# Substitutions in an antibody Fv modelled against acyl carrier protein

Target, acyl carrier protein: MSRHQEIFKLVEGLIKDHKGSEYEVTLDLDLRKDLEVDSVDLMEYIIYLEEAYQIDIPDKDIDAMATVGDMVDYVLKKTSK

Starting Fv, with heavy (HC) and light (LC) chains each numbered sequentially: VH: QVQLVQSGAEVKKPGSSVKVSCKASGGDLYNALISWVRQAPGQGLEWMGWIYAKRGRTNYAQKFQGRVIITADESSNTAYMELNSLKSEDTAVYYCAKREPPTPDEEIEFPGLPLKIWGQGTMVTVSS VL: DIVLTQTPLSLPVSLGDQASISCRSSQSLLSSSGNNNLHWYLQKPGQSPKLLIYKASNRASGVPDRFSGSGSGTDFTLKISRVEAEDLGVYFCSQKQIGRPATFGAGTKLELK

Predicted complex (target, then binder):
């Protein structure tokens, strides 16, 4: 499994823990419009990602994330090996 | 070795405020999600909110929205919970607690990590 | 909010008895990874809660093997194979889902007959 796919699986898991196991998750899913995650909910995702991957995600970068794909790509970039 | 040490018991009058402190030792509070939970006498546990000081972010249970303020001070490694407009039903033991961070090695553990490290609790009594 | 319902609320025992405590969740706690986000705590008189079991079946460090947890989805059980005096107190189940408030069961008081 590619690193992109691994990170997507983690982000998918976070969303399903939030919205329910039957909730369909795609890379194009808009974090605010489609998922309706408010800023507090989004911060819980960010905290988990920062803890899990040992990375820093500044507020400006959080504000720039629109989709699940953006979030996955950001983590991939920050954890490149 | 991480320990959370809370301020001492307080007796308050209705309508006043209380501010409970939670100091971390043996670990860094600034980079941790710190939760506050209370327990009225003979009752169960009730989550109040959390703070993630690194990002200056808080989340409050709806029941306490507008009455609770959770803050943290990096230099003293201390979190604070302030509860305003106290009523007799706010008489409780107030706890701070933190979760254990996920282990990143093989498979990332999914969310829902338990609160593992608890402060000793602070009794707040609200009476006339 | 996710409601956790514990039964029984009081469990009188003799030392050496088996004990069994149930926790039922209003929603499934099974994650996409196959873990159940249900935890058990023991609170002894005058003490803060202490983690016993995490993710339904994993014993926390230092917890004796007479404690075991089981269950999946919505139905969970904590068992004590032989109750000792140090096991007396109130047992709580707890859950936390992303974006949802943490919630706790009302507790089960394990006490001597």
């Amino acid at each position: 499994m590619s690193r992109h796919q691994e990170i997507f699986k983690l982000v998918e898991g976070l969303i399903k823990d939030h919205k329910g196991s039957e909730y369909e998750v795609t890379l194009d899913l808009d974090l605010r419009k489609d998922l309706e995650v408010d800023s507090v909910d989004l911060m819980e995702y960010i905290i988990y990602l920062e803890e899990a991957y040992q990375i820093d995600i500044p507020d400006k970068d959080i504000d720039a994330m629109a989709t699940v794909g953006d979030m996955v790509d950001y983590v991939l970039k920050k954890t490149s090996k | 070795q991480v320990q959370l040490v809370q301020s001492g018991a307080e007796v308050k009058k209705p309508g006043s405020s209380v501010k409970v402190s939670c100091k971390a030792s043996g670990g860094d509070l600034y980079n941790a999600l710190i939760s506050w939970v209370r327990q009225a006498p003979g009752q169960g546990l009730e989550w109040m909110g959390w703070i993630y000081a690194k990002r200056g972010r808080t989340n409050y249970a709806q029941k306490f929205q507008g009455r609770v303020i959770i803050t943290a001070d990096e230099s003293s490694n201390t979190a604070y919970m302030e509860l305003n407009s106290l009523k007799s039903e706010d008489t409780a033991v107030y706890y701070c607690a933190k979760r254990e961070p996920p282990t990143p090695d093989e498979e990332i553990e999914f969310p829902g990590l338990p609160l593992k490290i608890w402060g000793q609790g602070t009794m707040v009594t609200v009476s006339s | 909010d996710i409601v956790l319902t514990q039964t029984p609320l009081s469990l009188p025992v003799s030392l050496g008895d088996q004990a069994s405590i149930s926790c039922r969740s209003s929603q499934s706690l099974l994650s996409s990874s196959g873990n159940n986000n249900l935890h058990w705590y023991l609170q002894k008189p005058g003490q803060s809660p202490k983690l016993l079991i995490y993710k339904a079946s994993n014993r926390a460090s230092g917890v004796p093997d007479r404690f075991s947890g089981s269950g999946s989805g919505t139905d969970f059980t904590l068992k004590i194979s032989r109750v000792e005096a140090e096991d007396l107190g109130v047992y709580f189940c707890s859950q936390k889902q992303i974006g949802r408030p943490a919630t706790f069961g009302a507790g089960t008081k394990l006490e001597l007959k």

All structures and binding outcomes here were computed, not measured.

## HC R55K + LC K96S

In the starting design, HC Arg55 of CDR-H2 touched the target's Met43, formed a salt bridge with Glu50 and hydrogen-bonded to the Ile57 backbone. LC Lys96 of CDR-L3 paired with target Glu44. According to the model, R55K + K96S likely had no effect on binding.

Lys55 kept arginine's contacts and added a salt bridge to target Asp56, while Ser96 lost touch with the target. Gain and loss may have cancelled, or neither mattered much.

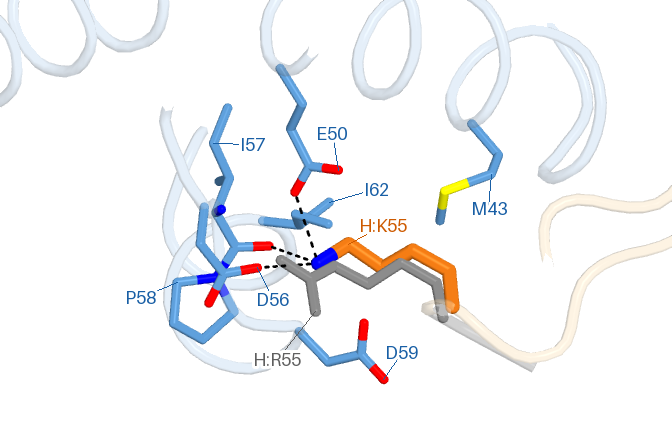
HC R55K near target Met43, Glu50, Asp56 and Ile57, with the old side chain gray, the new one orange and target residues blue. Throughout, dashed lines are the polar contacts of just the one model drawn; the text goes by what most predictions agree on, which may be fewer bonds.

## HC P102A

HC Pro102 of CDR-H3 rested against target Ala52. With alanine there, engagement was predicted to be preserved, and the working design stayed unchanged.

Ala102 only grazed target Tyr48 and Ala52, while HC Arg99 gained contact with Tyr48. A small nonpolar residue apparently sufficed.

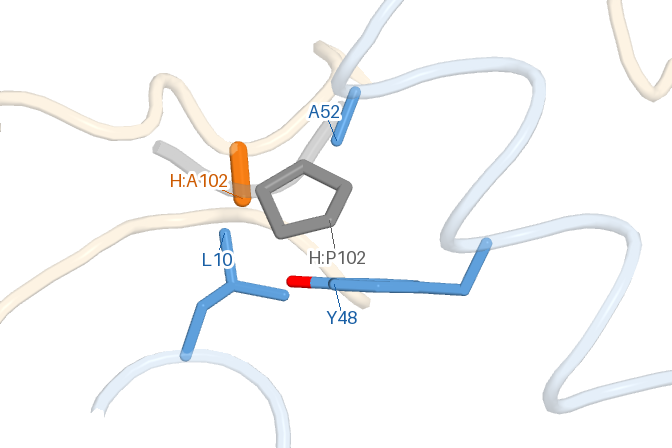
HC P102A with target Leu10, Tyr48 and Ala52, the old binder overlaid on the new pose.

## LC G99L

LC Gly99 of CDR-L3 hydrogen-bonded through its backbone to target Glu44. The G99L mutant was predicted to engage the target less strongly than the working design.

Leucine touched target His18, Glu44 and Tyr45, but the hydrogen bond disappeared, as did the contact between HC Leu33 and target Ile47. Glycine probably allowed a close backbone approach that extra packing could not replace.

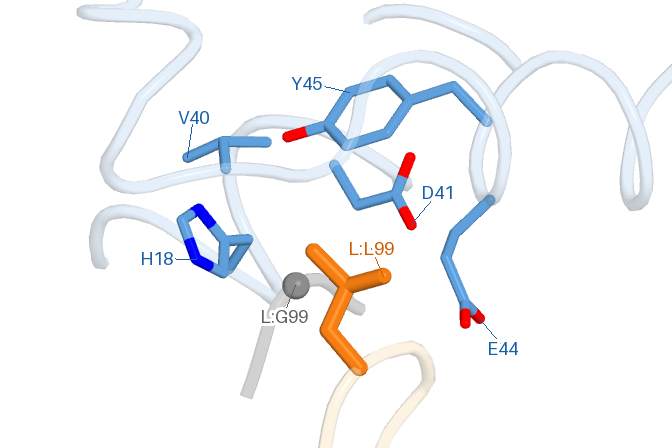
LC G99L near target His18, Glu44 and Tyr45.

## HC P101Q + G112K

In CDR-H3, Pro101 only brushed target Glu51, and Gly112 had no persistent partner. The model indicated that P101Q + G112K likely enhanced binding, and this mutant became the working design.

Gln101 hydrogen-bonded to the target's Glu51 backbone, the Lys112 backbone bonded to target Tyr48, and LC Ser31 gained a hydrogen bond to target Asp17. These bonds plausibly anchored the loops, although neither substitution was tested alone.

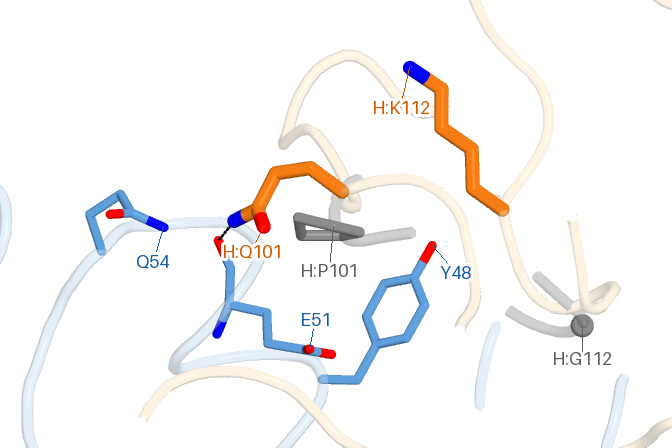
HC P101Q + G112K with target Tyr48, Glu51 and Gln54.

## HC P102D

HC Pro102 now lay against target Tyr48, Glu51 and Ala52. With aspartate in its place, predicted engagement was severely impaired.

Asp102 made no lasting contact, the pose shifted, and HC Gln101 lost its bond to target Glu51. Since alanine had been tolerated in the starting design, the likelier problem was placing a negative charge beside Glu51 on a partly nonpolar surface.

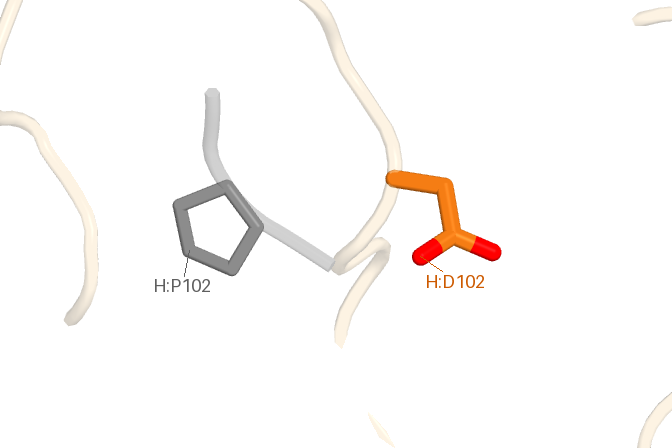
HC P102D, with the old binder overlaid on the new pose.

## HC R57P

HC Arg57 of CDR-H2 leaned on target Met43. The R57P mutant bound less strongly in the model than the working design did.

Proline still touched Met43, but HC Lys54 lost its hydrogen bond to the target's Ile55 backbone, and HC Glu109 approached the like-charged target Asp17. Proline may have distorted CDR-H2, besides removing a positive charge from an acidic neighborhood.

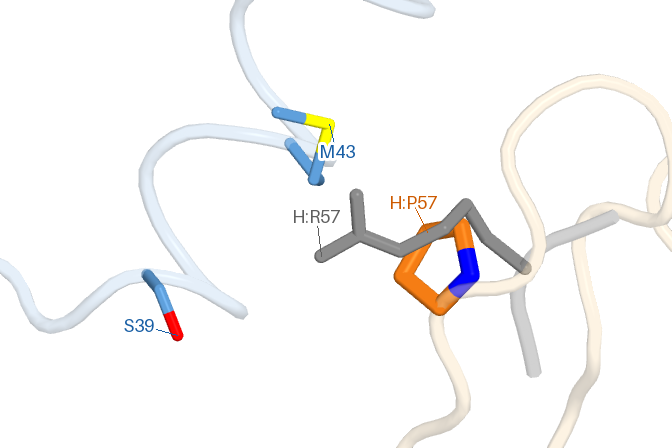
HC R57P beside target Ser39 and Met43.

## HC T103R + LC I98R

HC Thr103 of CDR-H3 skimmed target Ala52, while LC Ile98 of CDR-L3 nestled among target Leu14, His18 and Tyr45. The prediction was that T103R + I98R likely diminished binding.

The pose moved and Arg103 found no stable partner. Arg98 kept His18 and formed a salt bridge with target Glu44, but gave up Leu14 and Tyr45. Lost hydrophobic packing was a plausible cause, though either substitution could have contributed.

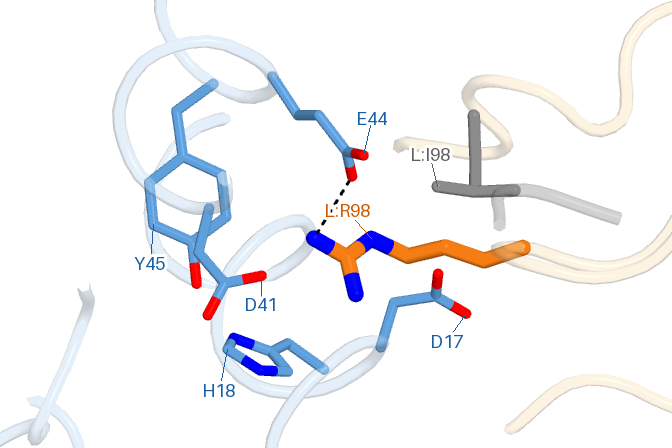
LC I98R near target His18, Glu44 and Tyr45, the old binder overlaid on the new pose.

## HC P104K

HC Pro104 of CDR-H3 sat against target Ala52 and Tyr53. When the binder took on P104K, its modelled engagement was impaired.

Lysine held neither contact, the pose shifted, and HC Tyr52 lost its hydrogen bond to target Glu50. A flexible, charged side chain apparently suited this nonpolar patch poorly, despite the target's overall acidity.

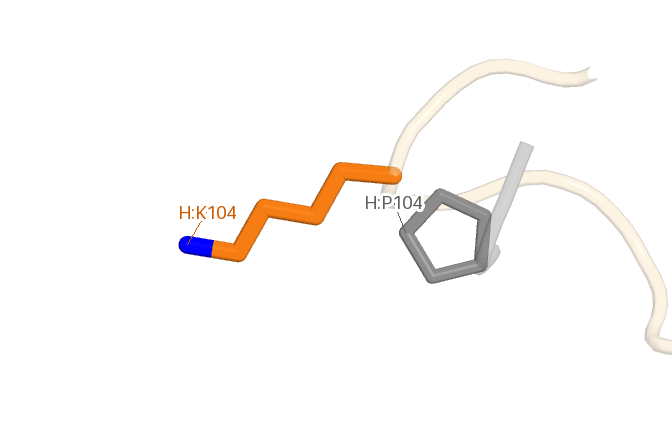
HC P104K, with the old binder overlaid on the new pose.

## HC T103S

HC Thr103 had only marginal contact with target Ala52. The T103S mutant was predicted to engage the target more weakly than the working design.

Serine made no steady contact, and LC Ser31 lost its bond to target Asp17. These changes explained little, although threonine's branched side chain may have helped shape the loop.

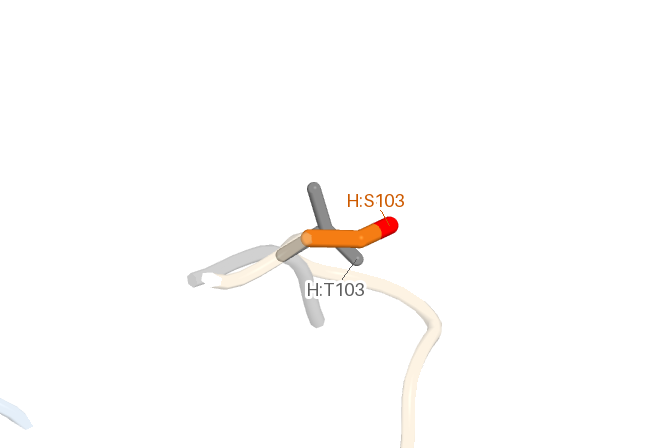
HC T103S, with the old binder overlaid on the new pose.

## LC S32N

LC Ser32 of CDR-L1 lay against target Lys16. By the model's account, S32N likely diminished binding.

Asparagine kept that contact and added a backbone hydrogen bond to target Asp17. However, the pose shifted, and HC Tyr52 exchanged its bond to target Glu50 for one to Glu51. The local gain may have come at the cost of the fit at CDR-H2.

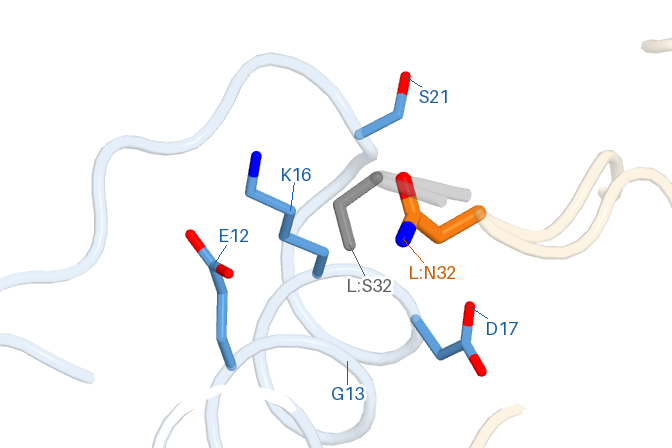
LC S32N near target Gly13, Lys16 and Asp17.

## LC S32I

The same LC serine, next to target Lys16, was changed to isoleucine. With S32I, engagement was predicted to be impaired.

Isoleucine still touched Lys16, but neighboring LC Ser31 lost its bond to target Asp17. Because polar and nonpolar replacements both fared worse, serine's small size was probably what suited this position.

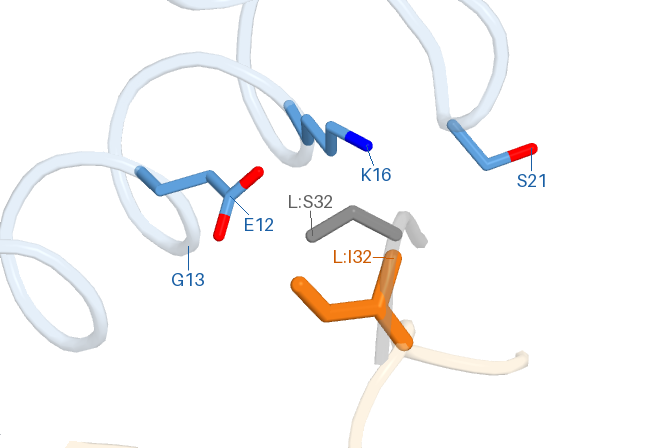
LC S32I near target Glu12, Gly13 and Lys16.

## LC Q97R

LC Gln97 of CDR-L3 made only glancing contact with target Asp17. The Q97R mutant was predicted to engage the target more strongly than the working design, and replaced it.

Arginine lay along Asp17 and hydrogen-bonded to the target's His18 backbone, while HC Phe110 gained contacts with target Gly13, Leu14 and Tyr48. The longer, positive side chain probably secured this acidic edge, outweighing the loss of the LC Ser31 bond to Asp17.

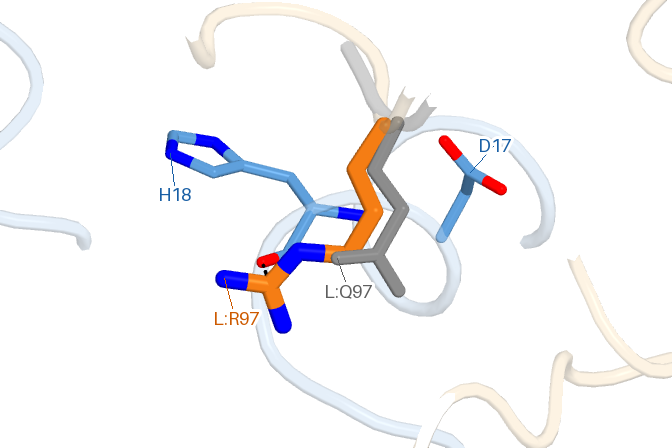
LC Q97R with target Asp17 and His18.

## HC P104I

HC Pro104 still contacted target Ala52 and Tyr53. The model suggested that P104I likely had no effect on binding, and proline was retained.

Isoleucine kept both contacts. Elsewhere, LC Lys55 gained a salt bridge to target Asp17, while HC Phe110 lost packing against target Leu10, Gly13 and Leu14. Together with the lysine mutant, this suggested that nonpolar character mattered more at position 104 than the proline ring.

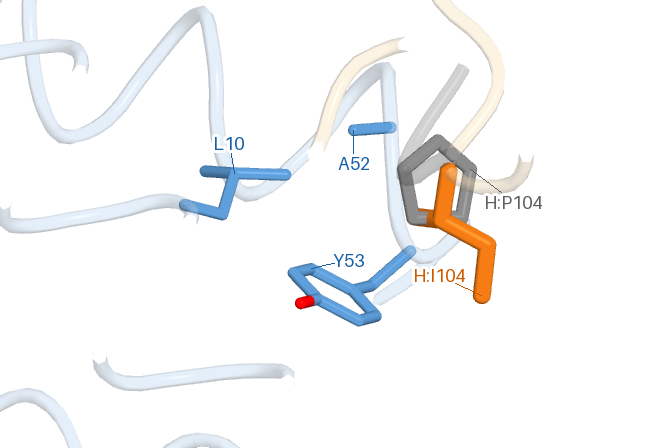
HC P104I near target Leu10, Ala52 and Tyr53.

## HC P111F + LC S31A

HC Pro111 of CDR-H3 contacted target Asp17 and Tyr48, while LC Ser31 of CDR-L1 just reached target Ser21. With P111F + S31A, predicted engagement was greatly impaired.

Phe111 lay instead against target Glu44 and Ile47, and Ala31 grazed Asp17. The pose shifted, breaking the bonds from HC Tyr52 and Lys54 to target Glu50. The bulky ring was the likelier cause, but this mutant alone could not establish that.

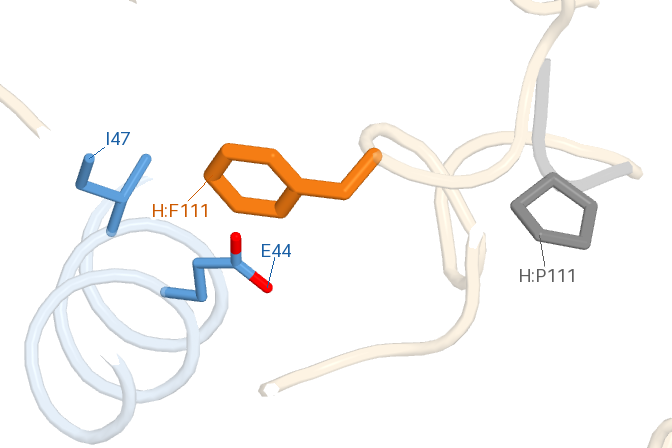
HC P111F with target Glu44 and Ile47, the old binder overlaid on the new pose.

## HC P111F

HC Pro111, against target Asp17 and Tyr48, was next replaced on its own. The P111F mutant was predicted to engage the target far less strongly than the working design.

Phenylalanine touched target Glu44, Ile47 and Tyr48, and the pose again shifted, with the same losses at Glu50. This substitution was therefore sufficient for a large decline, probably because the ring could not fit where proline had.

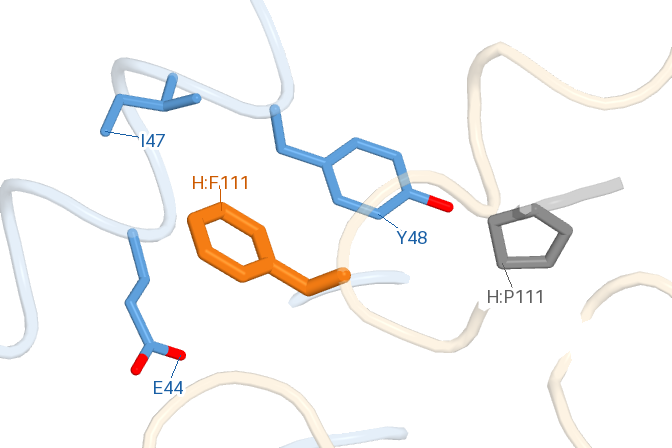
HC P111F with target Glu44, Ile47 and Tyr48, the old binder overlaid on the new pose.

## LC R97Q + R100L

In CDR-L3, Arg97 contacted target Asp17 and the His18 backbone, and Arg100 rested against His18. In the model, R97Q + R100L likely diminished binding.

Gln97 scarcely reached Asp17, Leu100 had no consistent partner, and LC Ile98 lost contact with target Asp17 and Tyr48. The decline agreed with the earlier benefit of Arg97, leaving the role of Arg100 unresolved.

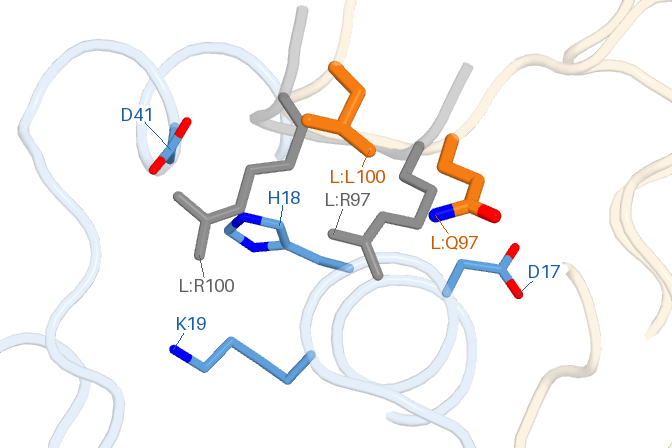
LC R97Q + R100L near target Asp17, His18, Lys19 and Asp41.

## The resulting design and the target's preferences

The best design carried HC P101Q + G112K and LC Q97R. Its predicted binding was far better than that of the starting design, although the interface was modelled with only moderate confidence.

Final sequence: VH: QVQLVQSGAEVKKPGSSVKVSCKASGGDLYNALISWVRQAPGQGLEWMGWIYAKRGRTNYAQKFQGRVIITADESSNTAYMELNSLKSEDTAVYYCAKREQPTPDEEIEFPKLPLKIWGQGTMVTVSS VL: DIVLTQTPLSLPVSLGDQASISCRSSQSLLSSSGNNNLHWYLQKPGQSPKLLIYKASNRASGVPDRFSGSGSGTDFTLKISRVEAEDLGVYFCSQKRIGRPATFGAGTKLELK

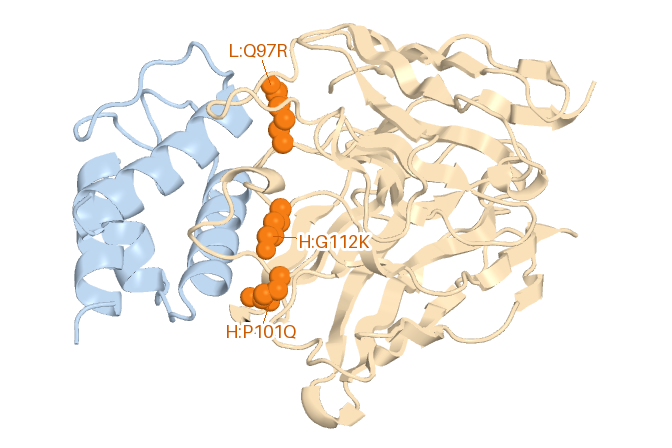
The final complex, with the target pale blue, the binder pale orange and the side chains that differ from the start as orange spheres.

The predictions favored nonpolar residues against the target's hydrophobic surface. HC Leu33, Trp50 and Tyr52 covered target Ile47, while HC Phe110 and LC Ile98 met Leu14 and Tyr48. Near target Ala52, proline or alanine served at HC 102, and proline or isoleucine at HC 104.

Positive side chains were favored where they reached acidic partners: HC Lys54, Arg55 and Arg57 at the patch formed by target Glu50, Asp56 and Asp59, HC Arg99 at Glu51, and LC Arg97 at Asp17. HC Gln101 and Lys112, favored as a pair, added hydrogen bonds at target Glu51 and Tyr48.

The predictions argued against aspartate at HC 102, lysine at HC 104, proline at HC 57 and replacement of HC Thr103. They also favored keeping HC Pro111, LC Gly99 and LC Ser32 compact, since larger residues there lowered predicted binding even when they made new contacts.